The target here was a histidine kinase/HSP90-like ATPase domain-containing protein from Actinomycetota, and the binder was a 67-residue minibinder. Everything below, structures and outcomes alike, was computed: each variant was judged on its predicted complex and on how that interface scored, not on a measurement.

Target sequence: MFPENSFRGKSTYSDNKQETPDSERGKVLDDKEDLIRLRLPADPFSQQVIRLAVYMIGSRMEFNLAQLEDLRIAVDEASSFTLSHTPGDGKIQVEIGPGEEYLEIILISIPSTDCQGHLAMPASLSRLIMESVVDAVDIKNEEDLCRISLRKKSPFQEVSTI

Starting binder: MMELIAMALYRMSKRLNIDSVRLRTDEDGNPYIVVDMIVDEDGKEEQRLFYLRTIEDAAELLDRYAR

The two are predicted to dock like this:
Amino acid sequence: MFPENSFRGKSTYSDNKQETPDSERGKVLDDKEDLIRLRLPADPFSQQVIRLAVYMIGSRMEFNLAQLEDLRIAVDEASSFTLSHTPGDGKIQVEIGPGEEYLEIILISIPSTDCQGHLAMPASLSRLIMESVVDAVDIKNEEDLCRISLRKKSPFQEVSTI
Amino acid sequence: MMELIAMALYRMSKRLNIDSVRLRTDEDGNPYIVVDMIVDEDGKEEQRLFYLRTIEDAAELLDRYAR
Repeated sequence: MFPENSFRGKSTYSDNKQETPDSERGKVLDDKEDLIRLRLPADPFSQQVIRLAVYMIGSRMEFNLAQLEDLRIAVDEASSFTLSHTPGDGKIQVEIGPGEEYLEIILISIPSTDCQGHLAMPASLSRLIMESVVDAVDIKNEEDLCRISLRKKSPFQEVSTI
Repeated sequence: MMELIAMALYRMSKRLNIDSVRLRTDEDGNPYIVVDMIVDEDGKEEQRLFYLRTIEDAAELLDRYAR
């Protein structure tokens, strides 16, 4: 009998899904104090910058190596998807919010077109990959907004009572 | 790519009603995925095998059966 310790492969928890009213999406972008915000060219090099930033912040939050690899997989996929929906003269904005319960990472295409440009992978596959390694994925595809939100539980989520 | 998709399907298998995911190689050396899952057809649950040879095959499966 060999349980999967900190790796945990699969969470069979609650059939809950994120449900968020869209009426307050502008406030999510503006109000976080510890938020790190990057605005980067729509260039594959920017993916390396994002990866390093998330790794450093995750390491400071004491994510273990497996969790950092999960974050890398999710961020690489999210940034590739966002870049494929960003015109070459556009920007990608990244917001990294460390929190007590979750690390939240938001990627936004600027200027935004539909999140259906040509990418190497269909959106349903990109979402599957991200959801397999983080706890919540939200993709909003509106006429003037392409936004991906990723949330991964902080390392002290297990039995910590906060 | 097919390896990453297989891993993702495996980790999400309970949420996707999947009994098994296997990564295989055909005689020509091309990877493919065998997915064994329970689907609901006309109000009856049936166990079905799906063979995913391309990214599009995997996306189509997800678009049809995943929620």

The site posed a mixed chemical problem. Its middle was a greasy helical surface, with the target's L125, L128 and I129 flanked by I73, M121, P122 and V133. Around that lay polar and acidic groups: S124 and S132, and the acids D70, E77 and E131. A binder had to cover the grease while coping with the charge at its rim.

The starting model met the site with two helices. From helix 1, L4, I5, A8, L9 and M12 lay against the hydrophobic patch, while R11 formed a salt bridge with the target's D70 and hydrogen-bonded to the backbone of S132. From helix 2, I55, A58, A59 and L62 covered M121, P122, L125 and L128, and D63 hydrogen-bonded to S124. M1 touched M121.

The first variant was M12N/K14W/R15E, all in helix 1. M12 had lain against the target's L128, E131 and S132; R15 only grazed E131, and K14 had no steady contact. The variant was a poorer predicted binder, so the starting design stayed the incumbent. Its complex was not predicted with confidence, so no new contacts can be read. A likely contributor was R15E, which put an acid near the acidic E131.

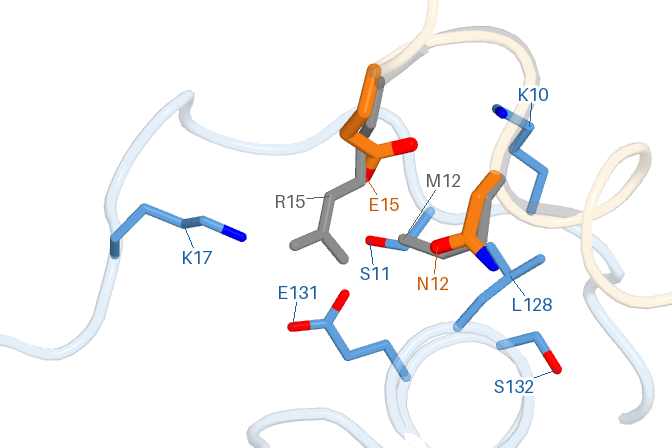
M12N and R15E laid onto the earlier pose, with the old side chains in gray, the new ones in orange and target residues including L128, E131 and S132 in blue. Here and below, any dashes link polar atoms that lie close in one sampled model; a bond that most other predictions lack is treated as absent in the text.

Next came M12Y/L62E. M12 was as before, and L62, in helix 2, packed against the target's S124, L125 and L128. The pair was predicted to diminish binding severely, and the incumbent was kept. Again the binder was not placed reliably. The glutamate probably hurt, since it set a charge against leucines.

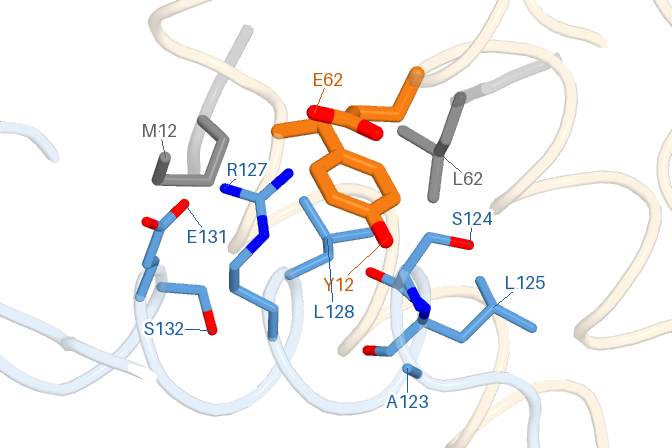
M12Y and L62E laid onto the earlier pose, near target residues S124, L125, L128 and E131.

The third variant was L4W/S13Q. L4, near the start of helix 1, packed on the target's I129; S13 had no steady contact. This variant was inferior by the score, and the incumbent stood. With no trustworthy pose, the cause is open, though tryptophan is much bulkier than leucine and may not have fitted the space beside I129.

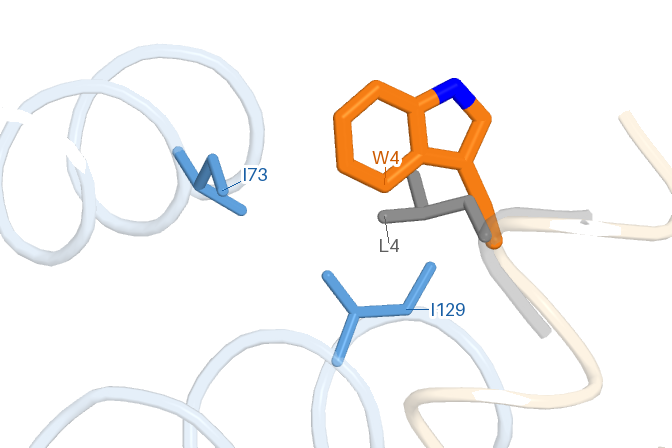
L4W laid onto the earlier pose, near target residues I73 and I129.

V34I/Q47E moved to the binder's strands, where neither V34 nor Q47 steadily touched the target. The variant was predicted to boost binding and became the incumbent. I34 and E47 made no steady contact either, so the interface does not explain the gain. In the new model, L4 reached the target's I73 as well as I129.

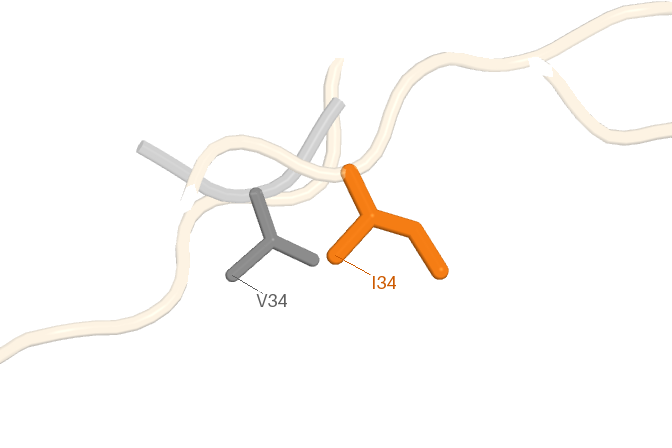
V34I in the binder's strand 2, with no target residue close enough to be drawn.

A8G/L9K returned to helix 1. A8 packed on the target's L128 and I129, and L9 on L128. The combination was predicted to be badly damaging and was dropped. No dependable contacts came from the model; the lysine, a charged group facing L128, is the more obvious suspect.

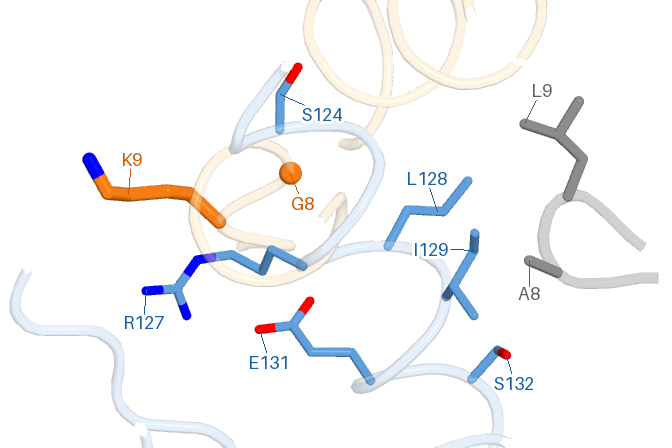
A8G and L9K laid onto the earlier pose, near target residues L128 and I129.

L4I/R11D followed. L4 packed on the target's I73 and I129, while R11 held its salt bridge with D70 and its hydrogen bond to the S132 backbone. Predicted binding fell sharply, and the incumbent remained. The new pose was too uncertain to read, but R11D would have faced one acid with another, a plausible source of much of the loss.

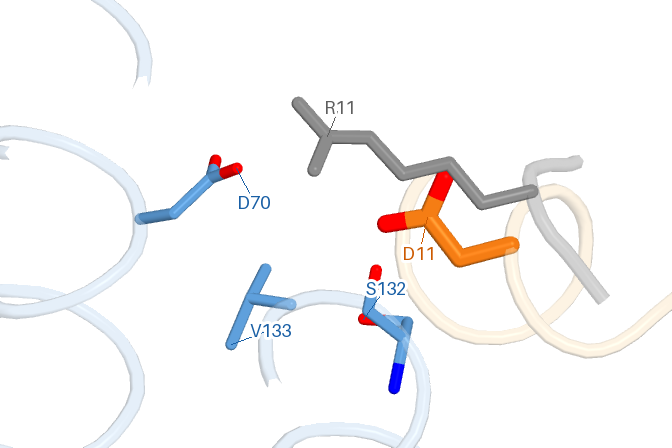
R11D laid onto the earlier pose, near target residues D70, S132 and V133.

L4R/L9K/L62D altered three leucines at once: L4 on the target's I73 and I129, L9 on L128, and L62 on S124, L125 and L128. This variant was far inferior by the score, and it was not carried forward. The predicted complex gave no reliable contacts. Three charged side chains in place of three greasy ones probably cost much of the hydrophobic packing, though their shares cannot be separated.

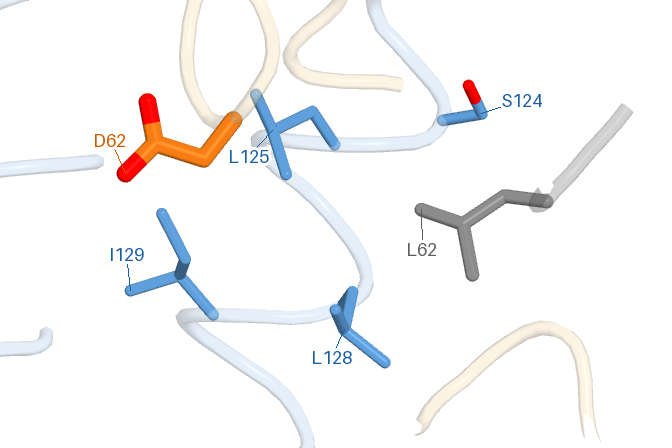
L62D laid onto the earlier pose, near target residues S124, L125, L128 and I129.

L9T/M12I made gentler changes to two neighbors over the target's L128, where M12 also touched E131 and S132. It too was predicted to be strongly damaging, and the incumbent held. How the new side chains sat could not be determined. Threonine is smaller and more polar than leucine, so weaker cover of L128 is a reasonable guess.

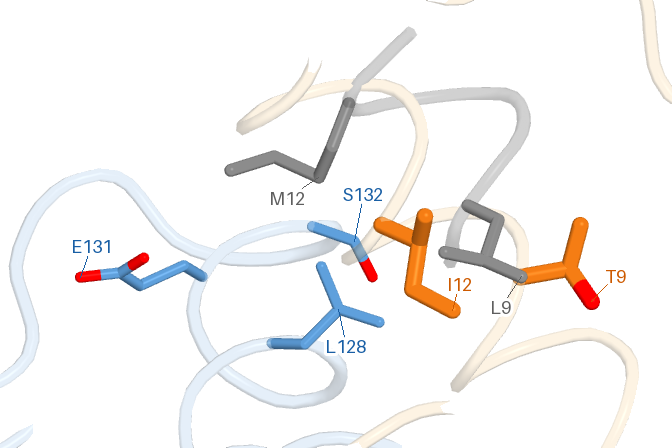
L9T and M12I laid onto the earlier pose, near target residues L128, E131 and S132.

I5N/A59T touched both helices: I5 packed on the target's L125, and A59 on P122. Binding was predicted to drop heavily, and the variant was set aside. Its model offered no settled interface. Asparagine's polar amide was probably a poor partner for L125, although the contribution of A59T is unknown.

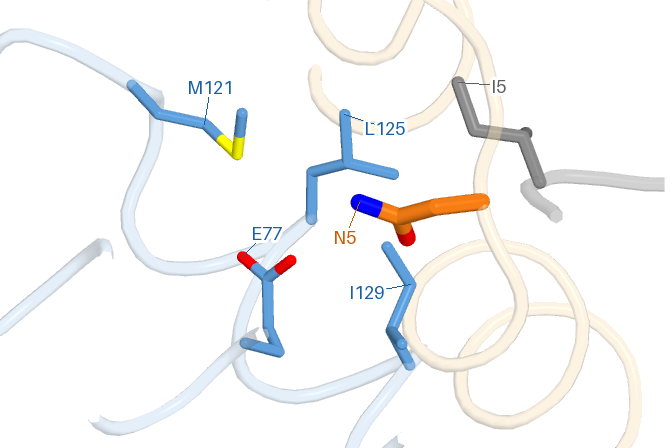
I5N laid onto the earlier pose, near target residues E77, M121, L125 and I129.

A8L/M12Y enlarged two helix 1 residues. A8 had packed on the target's L128 and I129, and M12 on L128, E131 and S132. The result was a much poorer predicted binder, leaving the incumbent in place. The pose was again unreliable. Both new side chains were larger than the old ones, so crowding is a fair inference.

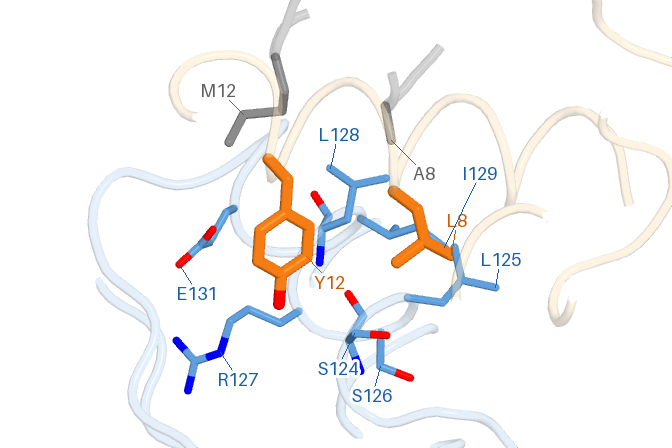
A8L and M12Y laid onto the earlier pose, near target residues L125, L128, I129 and E131.

R11K/L62S kept a positive charge at R11's position, opposite the target's D70, but swapped L62, which packed on S124, L125 and L128, for a small polar residue. Predicted binding was again far weaker, and the incumbent was retained. No contacts could be assigned with confidence. Serine covers much less greasy surface than leucine, which may account for part of the loss.

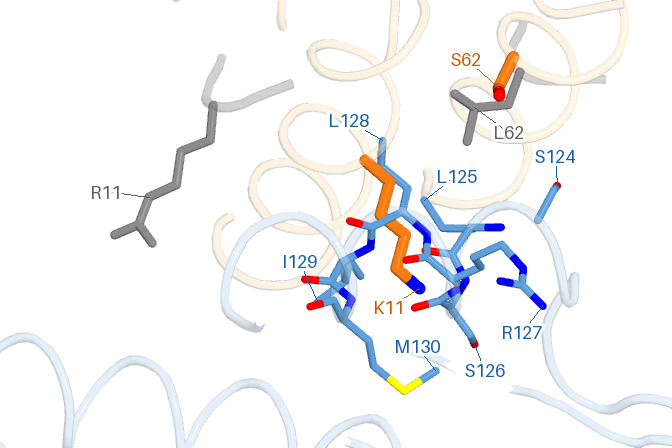
R11K and L62S laid onto the earlier pose, near target residues S124, L125, L128 and I129.

L9F/R11E/M12E changed three helix 1 positions: L9 on the target's L128, R11 paired with D70 and S132, and M12 on L128, E131 and S132. The variant was predicted to be severely damaging and went no further. Its binding pose was not resolved. The two new glutamates, near the acids D70 and E131, probably brought repulsion; the effect of L9F could not be told apart.

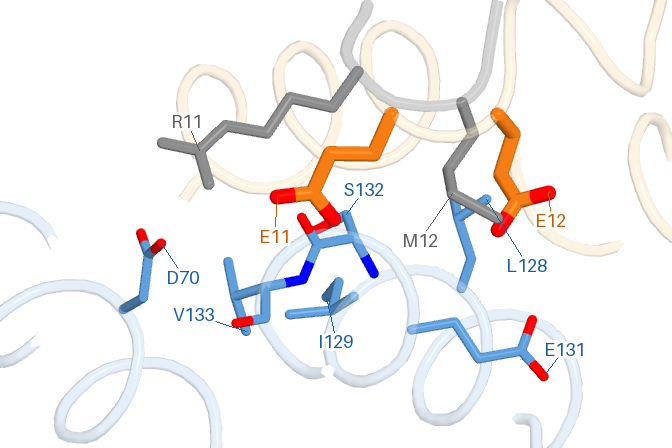
R11E and M12E laid onto the earlier pose, near target residues D70, L128, E131 and S132.

R11H/L62Y replaced the arginine that paired with the target's D70 and the leucine that packed on S124, L125 and L128. By the score it was much inferior, so the incumbent stayed. The model did not settle on one arrangement. Histidine is less reliably charged than arginine, which may have weakened the pairing with D70, but tyrosine's extra bulk could equally have mattered.

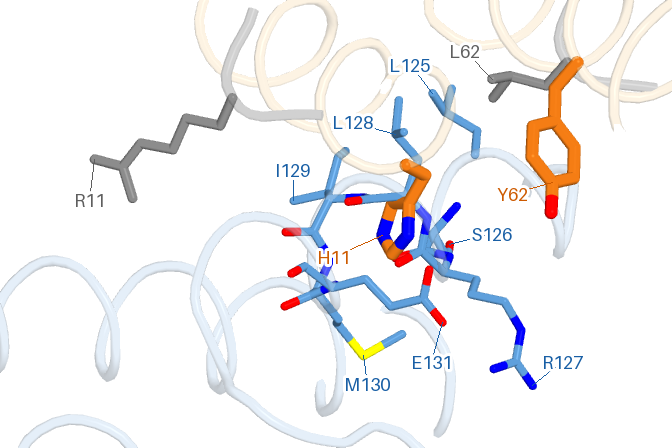
R11H and L62Y laid onto the earlier pose, near target residues L125, L128, I129 and E131.

I38M/E56Q changed a strand 2 residue and a helix 2 residue, neither in steady contact with the target. This variant was superior by the score and became the incumbent. M38 and Q56 gained no steady contact of their own, so the interface offers no direct reason. In the new model R11 kept its D70 salt bridge and its packing on S132, but the hydrogen bond to the S132 backbone was no longer seen.

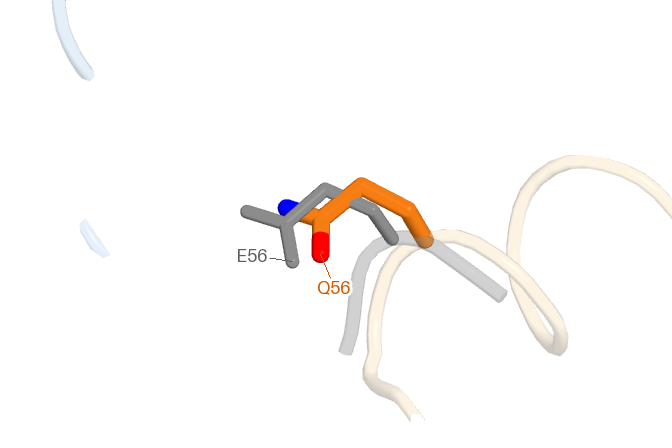
E56Q in the binder's helix 2, with no target residue close enough to be drawn.

M7Q/R11L/A59K came next. M7 packed on the target's V133, R11 paired with D70 and packed on S132, and A59 lay on P122. Predicted binding dropped steeply, and the incumbent was kept. The new contacts could not be established. R11L removed the charge that answered D70, a likely though not isolated part of the penalty.

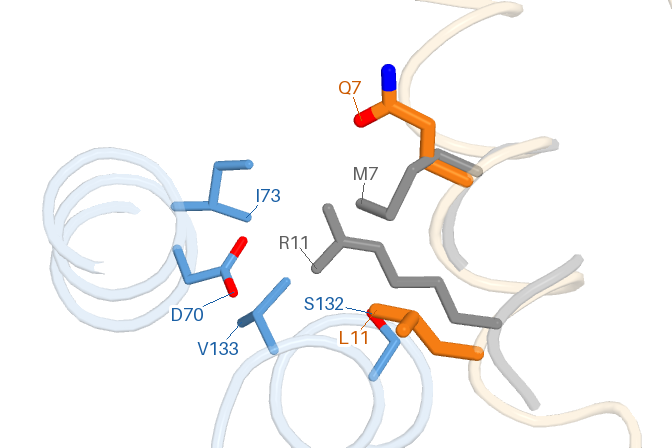
M7Q and R11L laid onto the earlier pose, near target residues D70, I73, S132 and V133.

R11Q/L62M/D63Y combined the arginine facing the target's D70, the leucine over S124, L125 and L128, and D63, which hydrogen-bonded to S124. The variant was a far poorer predicted binder and was discarded. No reliable interface emerged. L62M stayed nonpolar, so the loss of R11's charge may have weighed more, but the combination does not prove it.

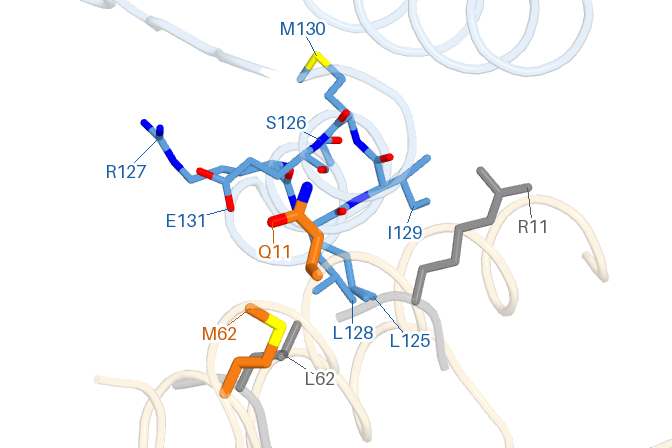
R11Q and L62M laid onto the earlier pose, near target residues L125, L128, I129 and E131.

L9F/R24E paired the L9 position, packed on the target's L128, with R24, a strand 1 residue without steady contact. It was predicted to be advantageous and became the incumbent. F9 still packed on L128, and L16 now reached L128 too, while I55 lost its contact with L125. A broad aromatic ring suits a greasy surface, which may have helped, but R24E, still without contact, came along and could share the credit.

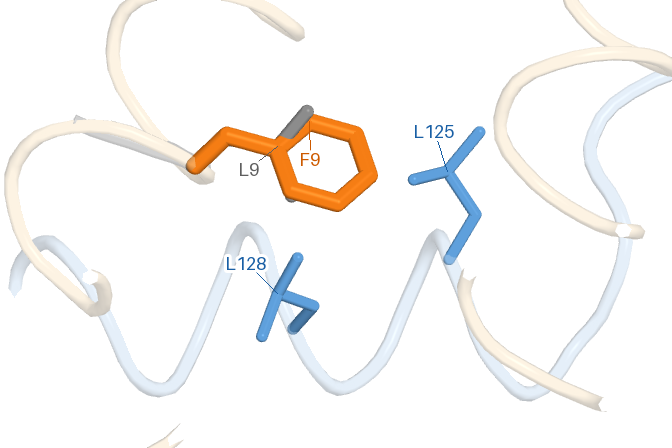
L9F in the binder's helix 1, near target residues L125 and L128.

R48E/R53Y/A66D altered three residues outside the interface, in strand 3 and two loops. The variant was a better predicted binder than the incumbent and replaced it. E48, Y53 and D66 made no steady contact with the target, so the gain cannot be traced to new contacts of theirs.

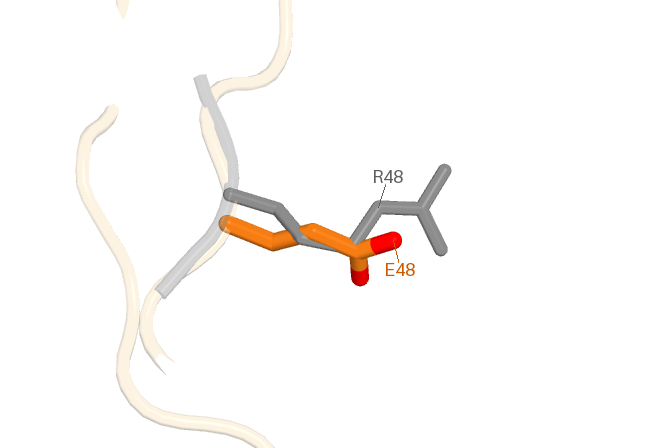
R48E in the binder's strand 3, with no target residue close enough to be drawn.

That last variant was the best of the run, and it was predicted to be far superior to the starting design.

Final binder: MMELIAMAFYRMSKRLNIDSVRLETDEDGNPYIIVDMMVDEDGKEEEELFYLYTIQDAAELLDRYDR

Its predicted interface was confident. F9 packed on the target's L125 and L128, L4 on I73 and I129, and L62 on S124, L125 and L128. R11 kept its salt bridge with D70, while R15 and R67 both formed salt bridges with E131.

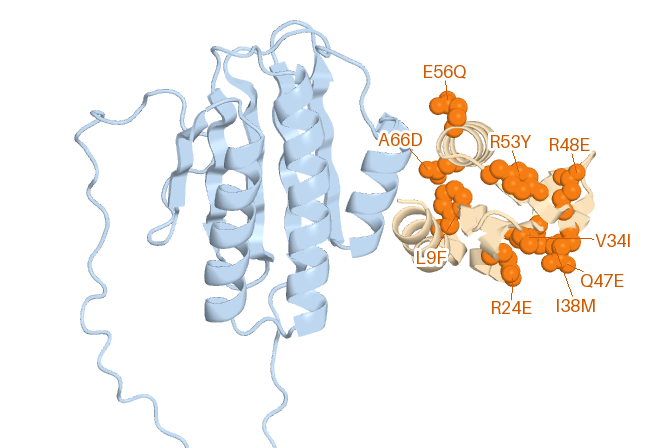
The whole final complex, with the target in pale blue, the binder in pale orange and the side chains that differ from the start as orange spheres.

What the predictions favor for this target is a nonpolar core with basic groups at its acidic edge. The core is carried by L4, I5, A8, F9 and M12 on helix 1 and by A58, A59 and L62 on helix 2, set against the target's L125, L128, I129 and P122. Position 9 wants a nonpolar side chain: phenylalanine appeared in a winning combination as well as a losing one, whereas variants with lysine or threonine there lost. Position 8 seems to want something as small as alanine, since variants with glycine and with leucine both fell. At position 62, every variant replacing leucine lost, even with methionine, though always alongside other mutations.

At the edge, arginine at position 11 is the safest choice opposite the target's D70. Every replacement came in a losing variant, including lysine, so positive charge alone may not be enough. R15 and R67 suit E131, and D63 is worth keeping for S124. The things to avoid are charged or strongly polar groups over the leucines, and acids facing D70 or E131. Mutations away from the interface accompanied several gains, but the contacts do not say why, so they offer no firm rule. Because mutations always came in groups, each of these lessons is a leaning rather than a proof.